Student: The target is a bacterial N-acetyltransferase: MRMRKPPPLTSDSMSNPSSGHPVVLNEDKRRFEANVDGSLAVAEFIKTKDKLILTHTEVPPALSGKGIASLLAKTALQYARSSGLRVMPLCPFMAGYMARHPEWESLLVPGINVA

The starting binder is a nanobody: EVQLVESGGGLVQPGGSLTLSCAASGSTSSIYINAWYRQAPGKKRELVAGIDSNGGTVYMDSVKGRFTISRDNAKNSVYLQMNSLRAEDTAVYYCTAIALVRPPYSLSQYWGQGTLVTVSS

Folding the sequences together gives this model.
């Protein structure tokens, strides 16, 4: 654990990153960002008063297989929970993440099926 | 399936106005979210405005106070009123709908083909 960088988003707001890479909430661009070795992975959203709609997840091929998309998902879901928002996982990766991680199921907007 | 057709794009001078329209057809009863995105040459697509089924709206910061999204449920249409247009608003504008597909009630997103807005002297 001591070899991990401090988790800047957790220090700033939300999460303890599993990979040691910081995730930053960019309010102006409506996305979560992970900058890893100069490559940017993002999870984009629409936020309304009561919902977080997870619309697109993009991980550059250079970052494939490093757990970055899961880190973005966990960070976004932690943000939704702490902010009192229900989640609409439009992005296929996010829907799949929530299907594989049932501890987040209660955040779903009622009526949405991720299976 | 949902089909979306945008209209209303064109050439306009700075400070001018345009209204974009997005007509939805097909299985429109399960649309939860309508939104407009735009993509300028050499830039990534960005959310401009969104409207949910309860009428709640969201806008990107640079368009707040200038753009208004609205929906007419009877016509299955969504509008983007764009006022005080600037050169940086030049882009292809795409309407989108986020809907539940009936069983198994999973989310899908549908896109129009886009309409070009050019703001130039």
């Amino acid at each position: 654990m001591r070899m991990r960088k401090p988790p800047p988003l957790t220090s700033d707001s939300m999460s303890n990153p599993s990979s040691g890479h910081p995730v930053v909430l960019n309010e102006d661009k409506r996305r979560f960002e992970a900058n890893v070795d100069g490559s940017l992975a993002v999870a984009e959203f629409i936020k309304t008063k009561d919902k977080l709609i997870l619309t697109h997840t993009e991980v550059p091929p250079a970052l494939s297989g490093k757990g970055i998309a899961s880190l973005l998902a966990k960070t976004a879901l932690q943000y939704a929970r702490s902010s009192g928002l229900r989640v609409m996982p439009l992005c296929p990766f996010m829907a799949g993440y929530m299907a594989r991680h049932p501890e987040w199921e209660s955040l779903l907007v009622p009526g949405i099926n991720v299976a | 399936e949902v089909q979306l057709v945008e209209s209303g794009g064109g050439l306009v001078q700075p400070g001018g106005s345009l209204t974009l329209s997005c007509a939805a057809s097909g299985s429109t009863s399960s649309i939860y979210i309508n939104a407009w995105y735009r993509q300028a040459p050499g830039k990534k697509r960005e959310l401009v405005a969104g409207i949910d089924s309860n009428g709640g709206t969201v806008y990107m910061d640079s368009v707040k106070g200038r753009f208004t999204i609205s929906r007419d449920n009877a016509k299955n249409s969504v509008y983007l009123q764009m006022n005080s247009l600037r050169a940086e608003d030049t882009a292809v504008y795409y309407c989108t709908a986020i809907a539940l597909v009936r069983p198994p009630y999973s989310l899908s997103q549908y896109w129009g083909q886009g309409t070009l807005v050019t703001v130039s002297s």

How does it sit on the target?

Tutor: All structures and binding changes here are computed predictions, unconfirmed by measurement. Numbering runs sequentially along each chain, not by an antibody scheme.

The binder covers a hydrophobic patch of strands and loops. Its CDR1 residues Tyr32 and Ile33 rest on target Met88 and Ile53, respectively, and framework Leu47 meets target Ile46. In CDR3, Ile98, Leu107 and Gln109 gather around target Leu90, while the backbone hydrogen-bonds to target Asn113. This design is our first baseline.

Student: Binder Asp52, in CDR2, lies near the like-charged target Asp50, and Ser108, in CDR3, grazes target Leu90. Is binding preserved with D52P and S108I?

Tutor: No, predicted binding is greatly reduced, and no reliable pose emerges. Proline may distort CDR2, but the two mutations' effects cannot be separated.

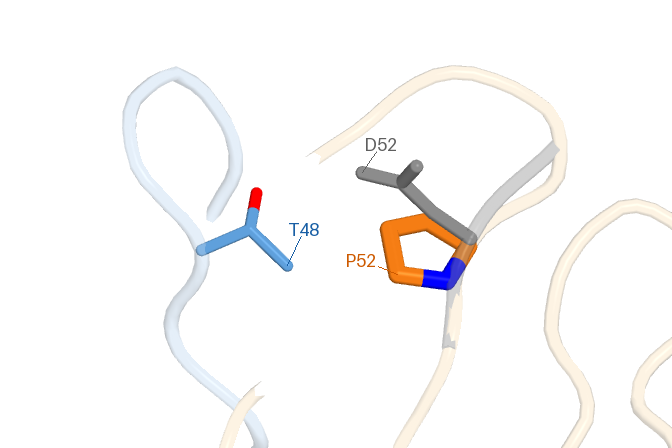
D52P overlaid on the earlier pose near target Thr48, with the old side chain gray, the new one orange and the target blue. The close-ups each come from a single predicted structure, whose polar contacts are dashed; a bond that most other predictions lack is treated as absent in the text.

Student: Does binding rise after D52R alone, which reverses the charge facing target Asp50?

Tutor: No, it is predicted to fall sharply, leaving the binder's placement uncertain. Target Lys49 and Lys51 flank Asp50, so this loop may suit a short acidic side chain better than a long positive one.

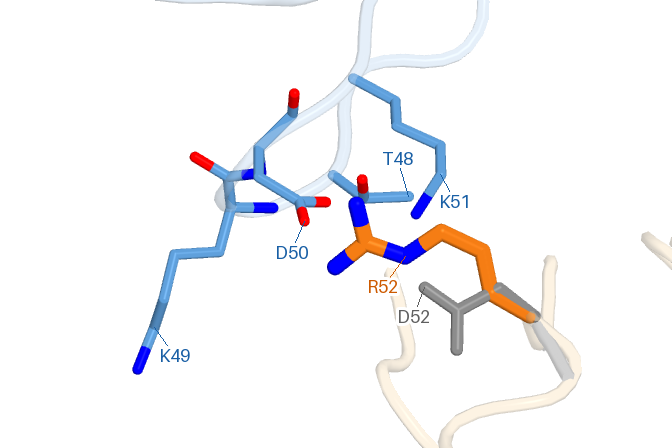
D52R overlaid on the earlier pose beside target Thr48, Lys49, Asp50 and Lys51.

Student: Binder Ile33 contacts target Ile53, and binder Leu107 nestles among target Met88, Pro89, Leu90 and Ile112. Do I33L and L107Q leave the target bound more firmly?

Tutor: No, less firmly in the prediction, with no dependable pose. Putting polar glutamine in a hydrophobic pocket is a plausible cost, though the altered branching at 33 could contribute.

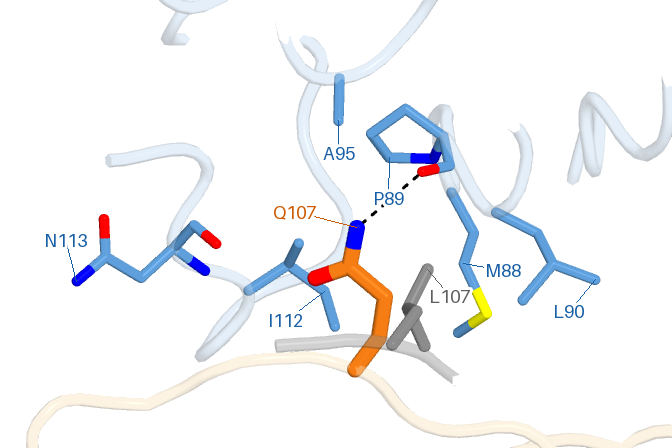
L107Q among target Met88, Pro89, Leu90 and Ile112.

Student: Binder Val58, in CDR2, brushes target Arg30, Ile46 and Lys47, while binder Gln109 lies against target Leu90. Is the V58W and Q109V variant better, worse or the same for binding?

Tutor: Much worse, as modelled, and its contacts are unresolved. Tryptophan might crowd the target's strands, or valine might lack glutamine's reach and polarity.

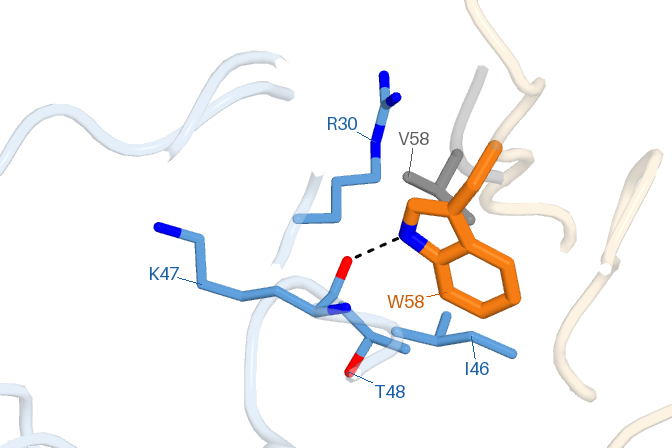
V58W beside target Arg30, Ile46, Lys47 and Thr48.

Student: Binder Ile98 also leans on target Leu90. Does I98Y strengthen or weaken the complex?

Tutor: It is predicted to weaken it greatly. No convincing arrangement is found, but a large ring with a polar tip may fit poorly in this hydrophobic space.

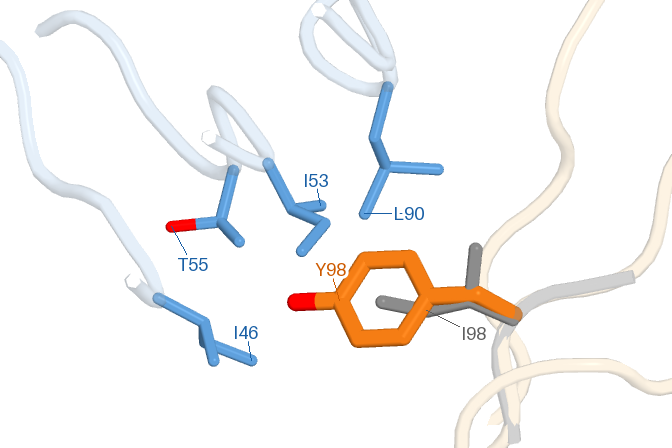
I98Y overlaid on the earlier pose near target Ile46, Ile53, Thr55 and Leu90.

Student: Binder Tyr105, in CDR3, makes a backbone-to-backbone hydrogen bond with target Asn113. Imagine a variant differing only by Y105G. How would its affinity compare?

Tutor: Its predicted affinity is higher, making it the new baseline. The hydrogen bond needs no side chain and survives, and binder framework Lys44 gains a salt bridge to target Glu58. Glycine may let the loop settle more comfortably.

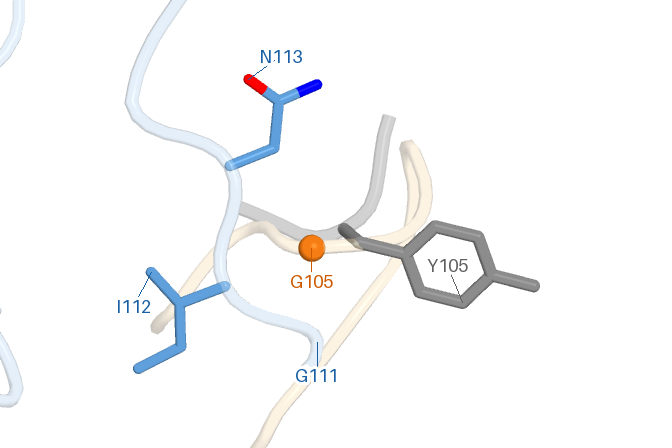
Y105G beside target Gly111, Ile112 and Asn113.

Student: Is binding preserved when Q109L alone replaces the binder glutamine resting on target Leu90?

Tutor: No, computed binding is severely reduced, without a trustworthy pose. Both variants with a hydrophobic residue here fare badly, suggesting that the polar amide matters even beside a leucine.

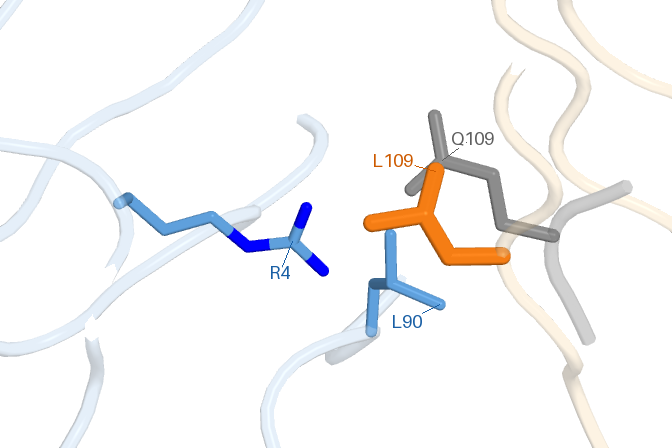
Q109L near target Arg4 and Leu90.

Student: Binder Gly105 bonds to the backbone of target Asn113, and binder Leu107 fills the pocket by target Leu90. Does binding rise after G105F and L107K?

Tutor: No, it falls steeply in the prediction, and the binding geometry is unclear. Burying lysine's charge is probably costly, and phenylalanine restores a ring at 105; either could be responsible.

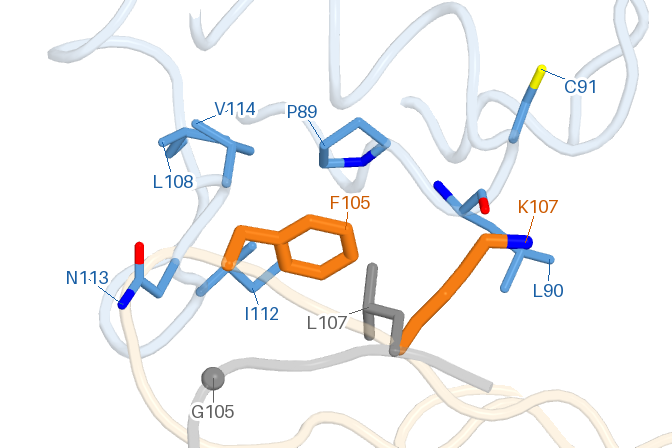
G105F and L107K overlaid on the earlier pose near target Pro89, Leu90, Ile112 and Asn113.

Student: I98L swaps the binder isoleucine against target Leu90 for its isomer. Is the target held more firmly?

Tutor: No, it is expected to be held far less firmly, with no settled pose. Since tyrosine also fares badly, the site seems to need isoleucine's shape as well as its hydrophobicity.

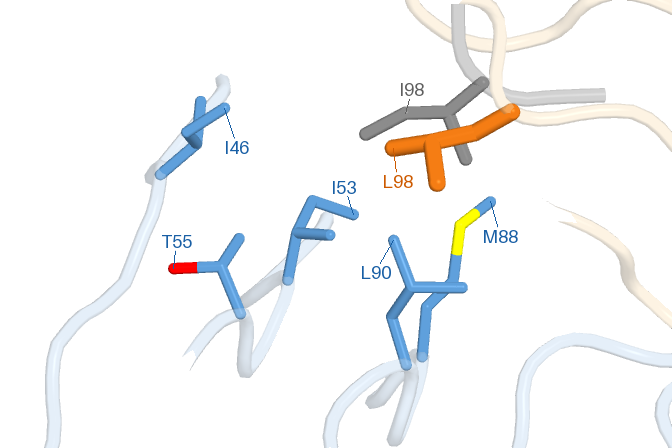
I98L among target Ile46, Ile53, Met88 and Leu90.

Student: Binder Ser108 only skims target Leu90. Is S108K better, worse or the same for binding?

Tutor: Better, by prediction, so it joins the baseline. Lysine touches Leu90 just as lightly, and the contacts do not explain the gain.

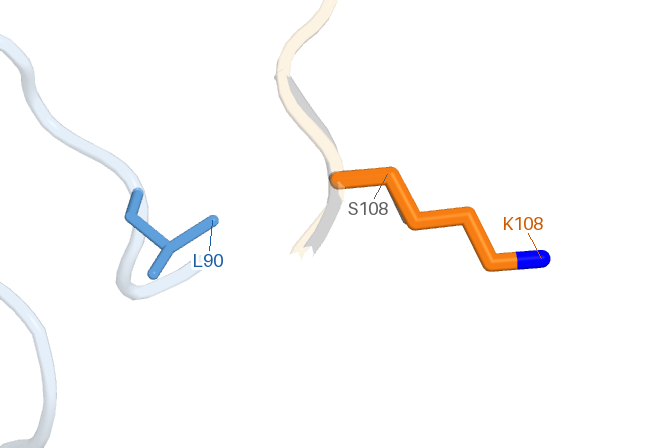
S108K beside target Leu90.

Student: Back to binder Gly105, by target Asn113, and Leu107, in its hydrophobic pocket. Do G105R and L107F strengthen or weaken the complex?

Tutor: They weaken the modelled complex substantially, and the binder cannot be placed with confidence. Phenylalanine may be too bulky for the pocket, or arginine may hinder the loop.

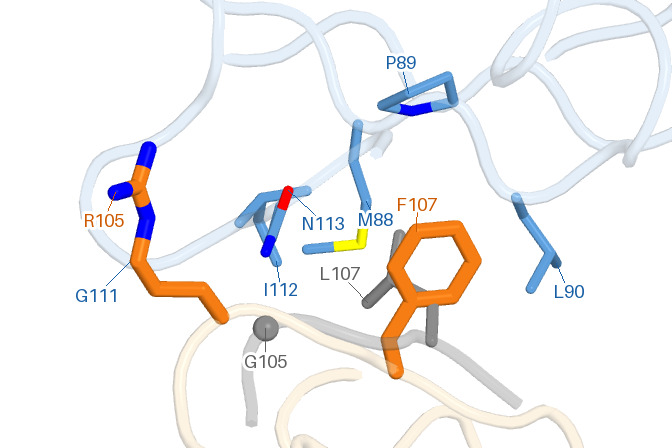
L107F and G105R near target Met88, Leu90, Ile112 and Asn113.

Student: In CDR1, Ile33 sits on target Ile53 and Ala35 scarcely reaches target Ile46. Imagine adding only I33F and A35V. How would affinity compare?

Tutor: Predicted affinity is higher, and both carry forward. Phe33 spans target Ile46, Thr48 and Ile53, while Val35 presses on Ile46. Binder Tyr32 gains contact with target Ile112 and a hydrogen bond to the backbone of target Pro110, although binder Lys44 loses its salt bridge. Together, the larger side chains probably fill space over the strands.

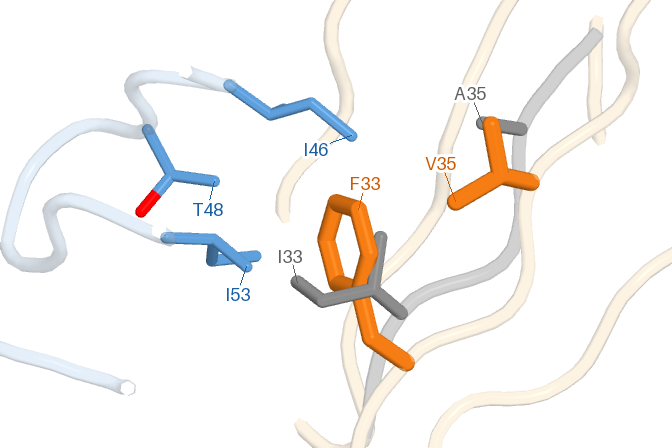
I33F and A35V with target Ile46, Thr48 and Ile53.

Student: In CDR3, Ile98 contacts target Leu90, and Leu100 lightly touches target Gly111 and Ile112. Is binding preserved with I98V and L100R?

Tutor: No, predicted binding is much reduced. Val98 still meets Leu90, but Arg100 finds no stable partner, and binder Tyr32 loses its hydrogen bond to target Pro110. Thinner packing at 98 or a charge beside the nonpolar loop could be the cause.

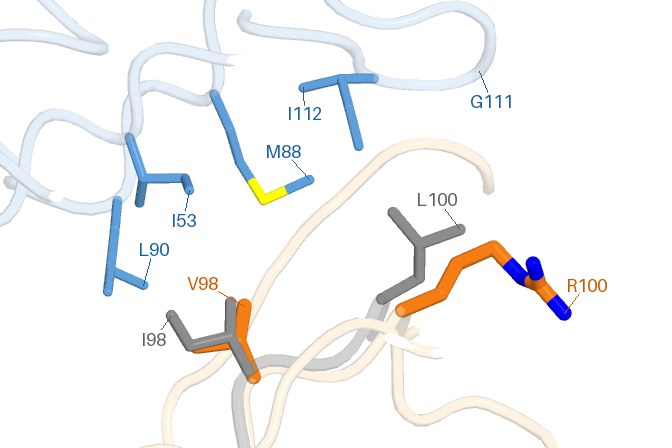
I98V and L100R near target Ile53, Leu90, Gly111 and Ile112.

Student: Does binding rise after G105L alone, at the binder glycine paired with target Asn113?

Tutor: No, computed binding falls a long way. The backbone bond persists, but binder Tyr32 loses its contacts with target Val109, Pro110 and Ile112. Glycine outranks both leucine and tyrosine, so bulk here may disturb how the binder meets that loop.

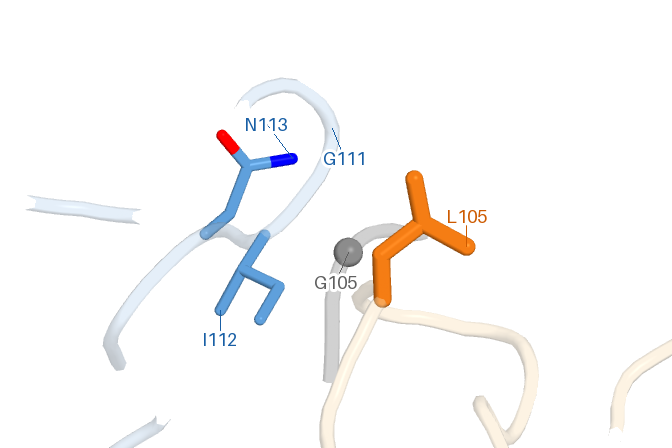
G105L beside target Gly111, Ile112 and Asn113.

Student: Binder Gly56, in CDR2, has no consistent contact with the target. Does G56N give a firmer hold?

Tutor: Yes, the predicted hold is firmer, and this becomes the baseline. Asn56 lies against target Lys49 and hydrogen-bonds to target Asp50. A neutral amide likely suits this loop of mixed charges.

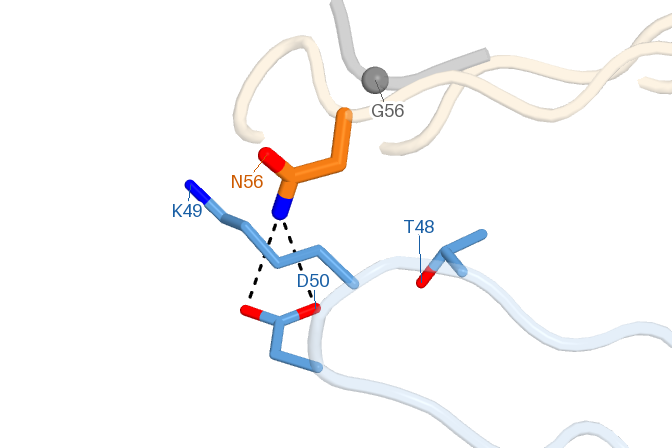
G56N near target Thr48, Lys49 and Asp50.

Student: In this baseline, CDR3 residues Pro104 and Lys108 make only glancing contact with target Asn113 and Leu90, respectively. Is P104R with K108S better, worse or the same?

Tutor: Better in predicted binding, and both are kept. The Arg104 backbone hydrogen-bonds to Asn113, as proline's does in the starting design, and binder Leu100 settles onto target Gly111. Ser108 stays marginal to Leu90. Replacing proline may relax the loop, but that mutation is not assessed alone.

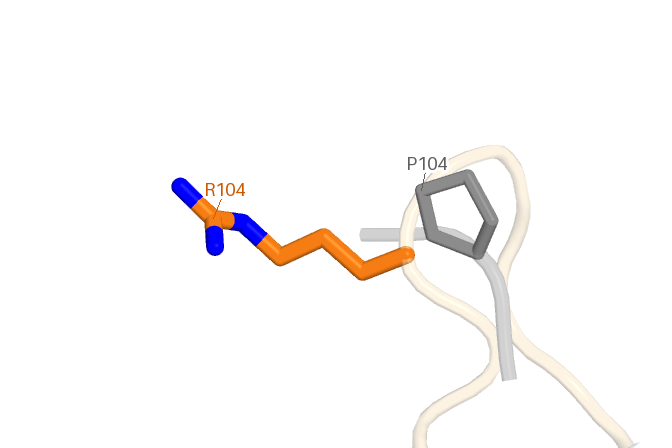
P104R, with no target residue close enough to be drawn.

Student: Which variant ranks highest overall?

Tutor: The one carrying I33F, A35V, G56N, P104R and Y105G, which is predicted to bind far better than the start and has a confidently modelled interface. Its sequence is: EVQLVESGGGLVQPGGSLTLSCAASGSTSSIYFNVWYRQAPGKKRELVAGIDSNGNTVYMDSVKGRFTISRDNAKNSVYLQMNSLRAEDTAVYYCTAIALVRPRGSLSQYWGQGTLVTVSS

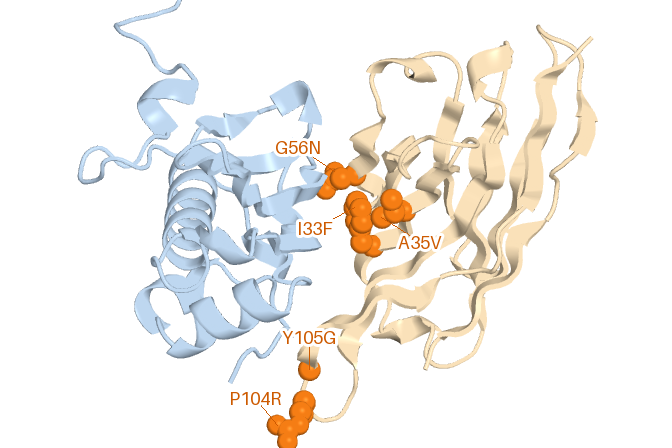
The whole final complex, with the target pale blue, the binder pale orange and side chains that differ from the start as orange spheres.

Student: What does this target want from a binder?

Tutor: The predictions favor closely fitted hydrophobic packing. Binder Phe33 and Val35, favored as a pair, join Leu47 over the target strands around Ile46 and Ile53. Aliphatic Ile98 and Leu107 cover target Met88 and Leu90, with polar Gln109 alongside. Aromatic Tyr32 and nonpolar Leu100 engage the target loop around Ile112.

Around that patch, they favor hydrogen bonds: from the binder's backbone at Tyr59 to target Arg30, and at Arg104 and Gly105 to target Asn113. In CDR2, the Asn56 amide pairs with target Asp50, and acidic Asp52 forms a salt bridge with target Lys51.

On the binder, they argue against arginine at 52, reshaping Ile98, bulk at 105 and hydrophobic replacements for Gln109. Replacing Leu107 also looks risky, though that evidence comes only from paired mutations.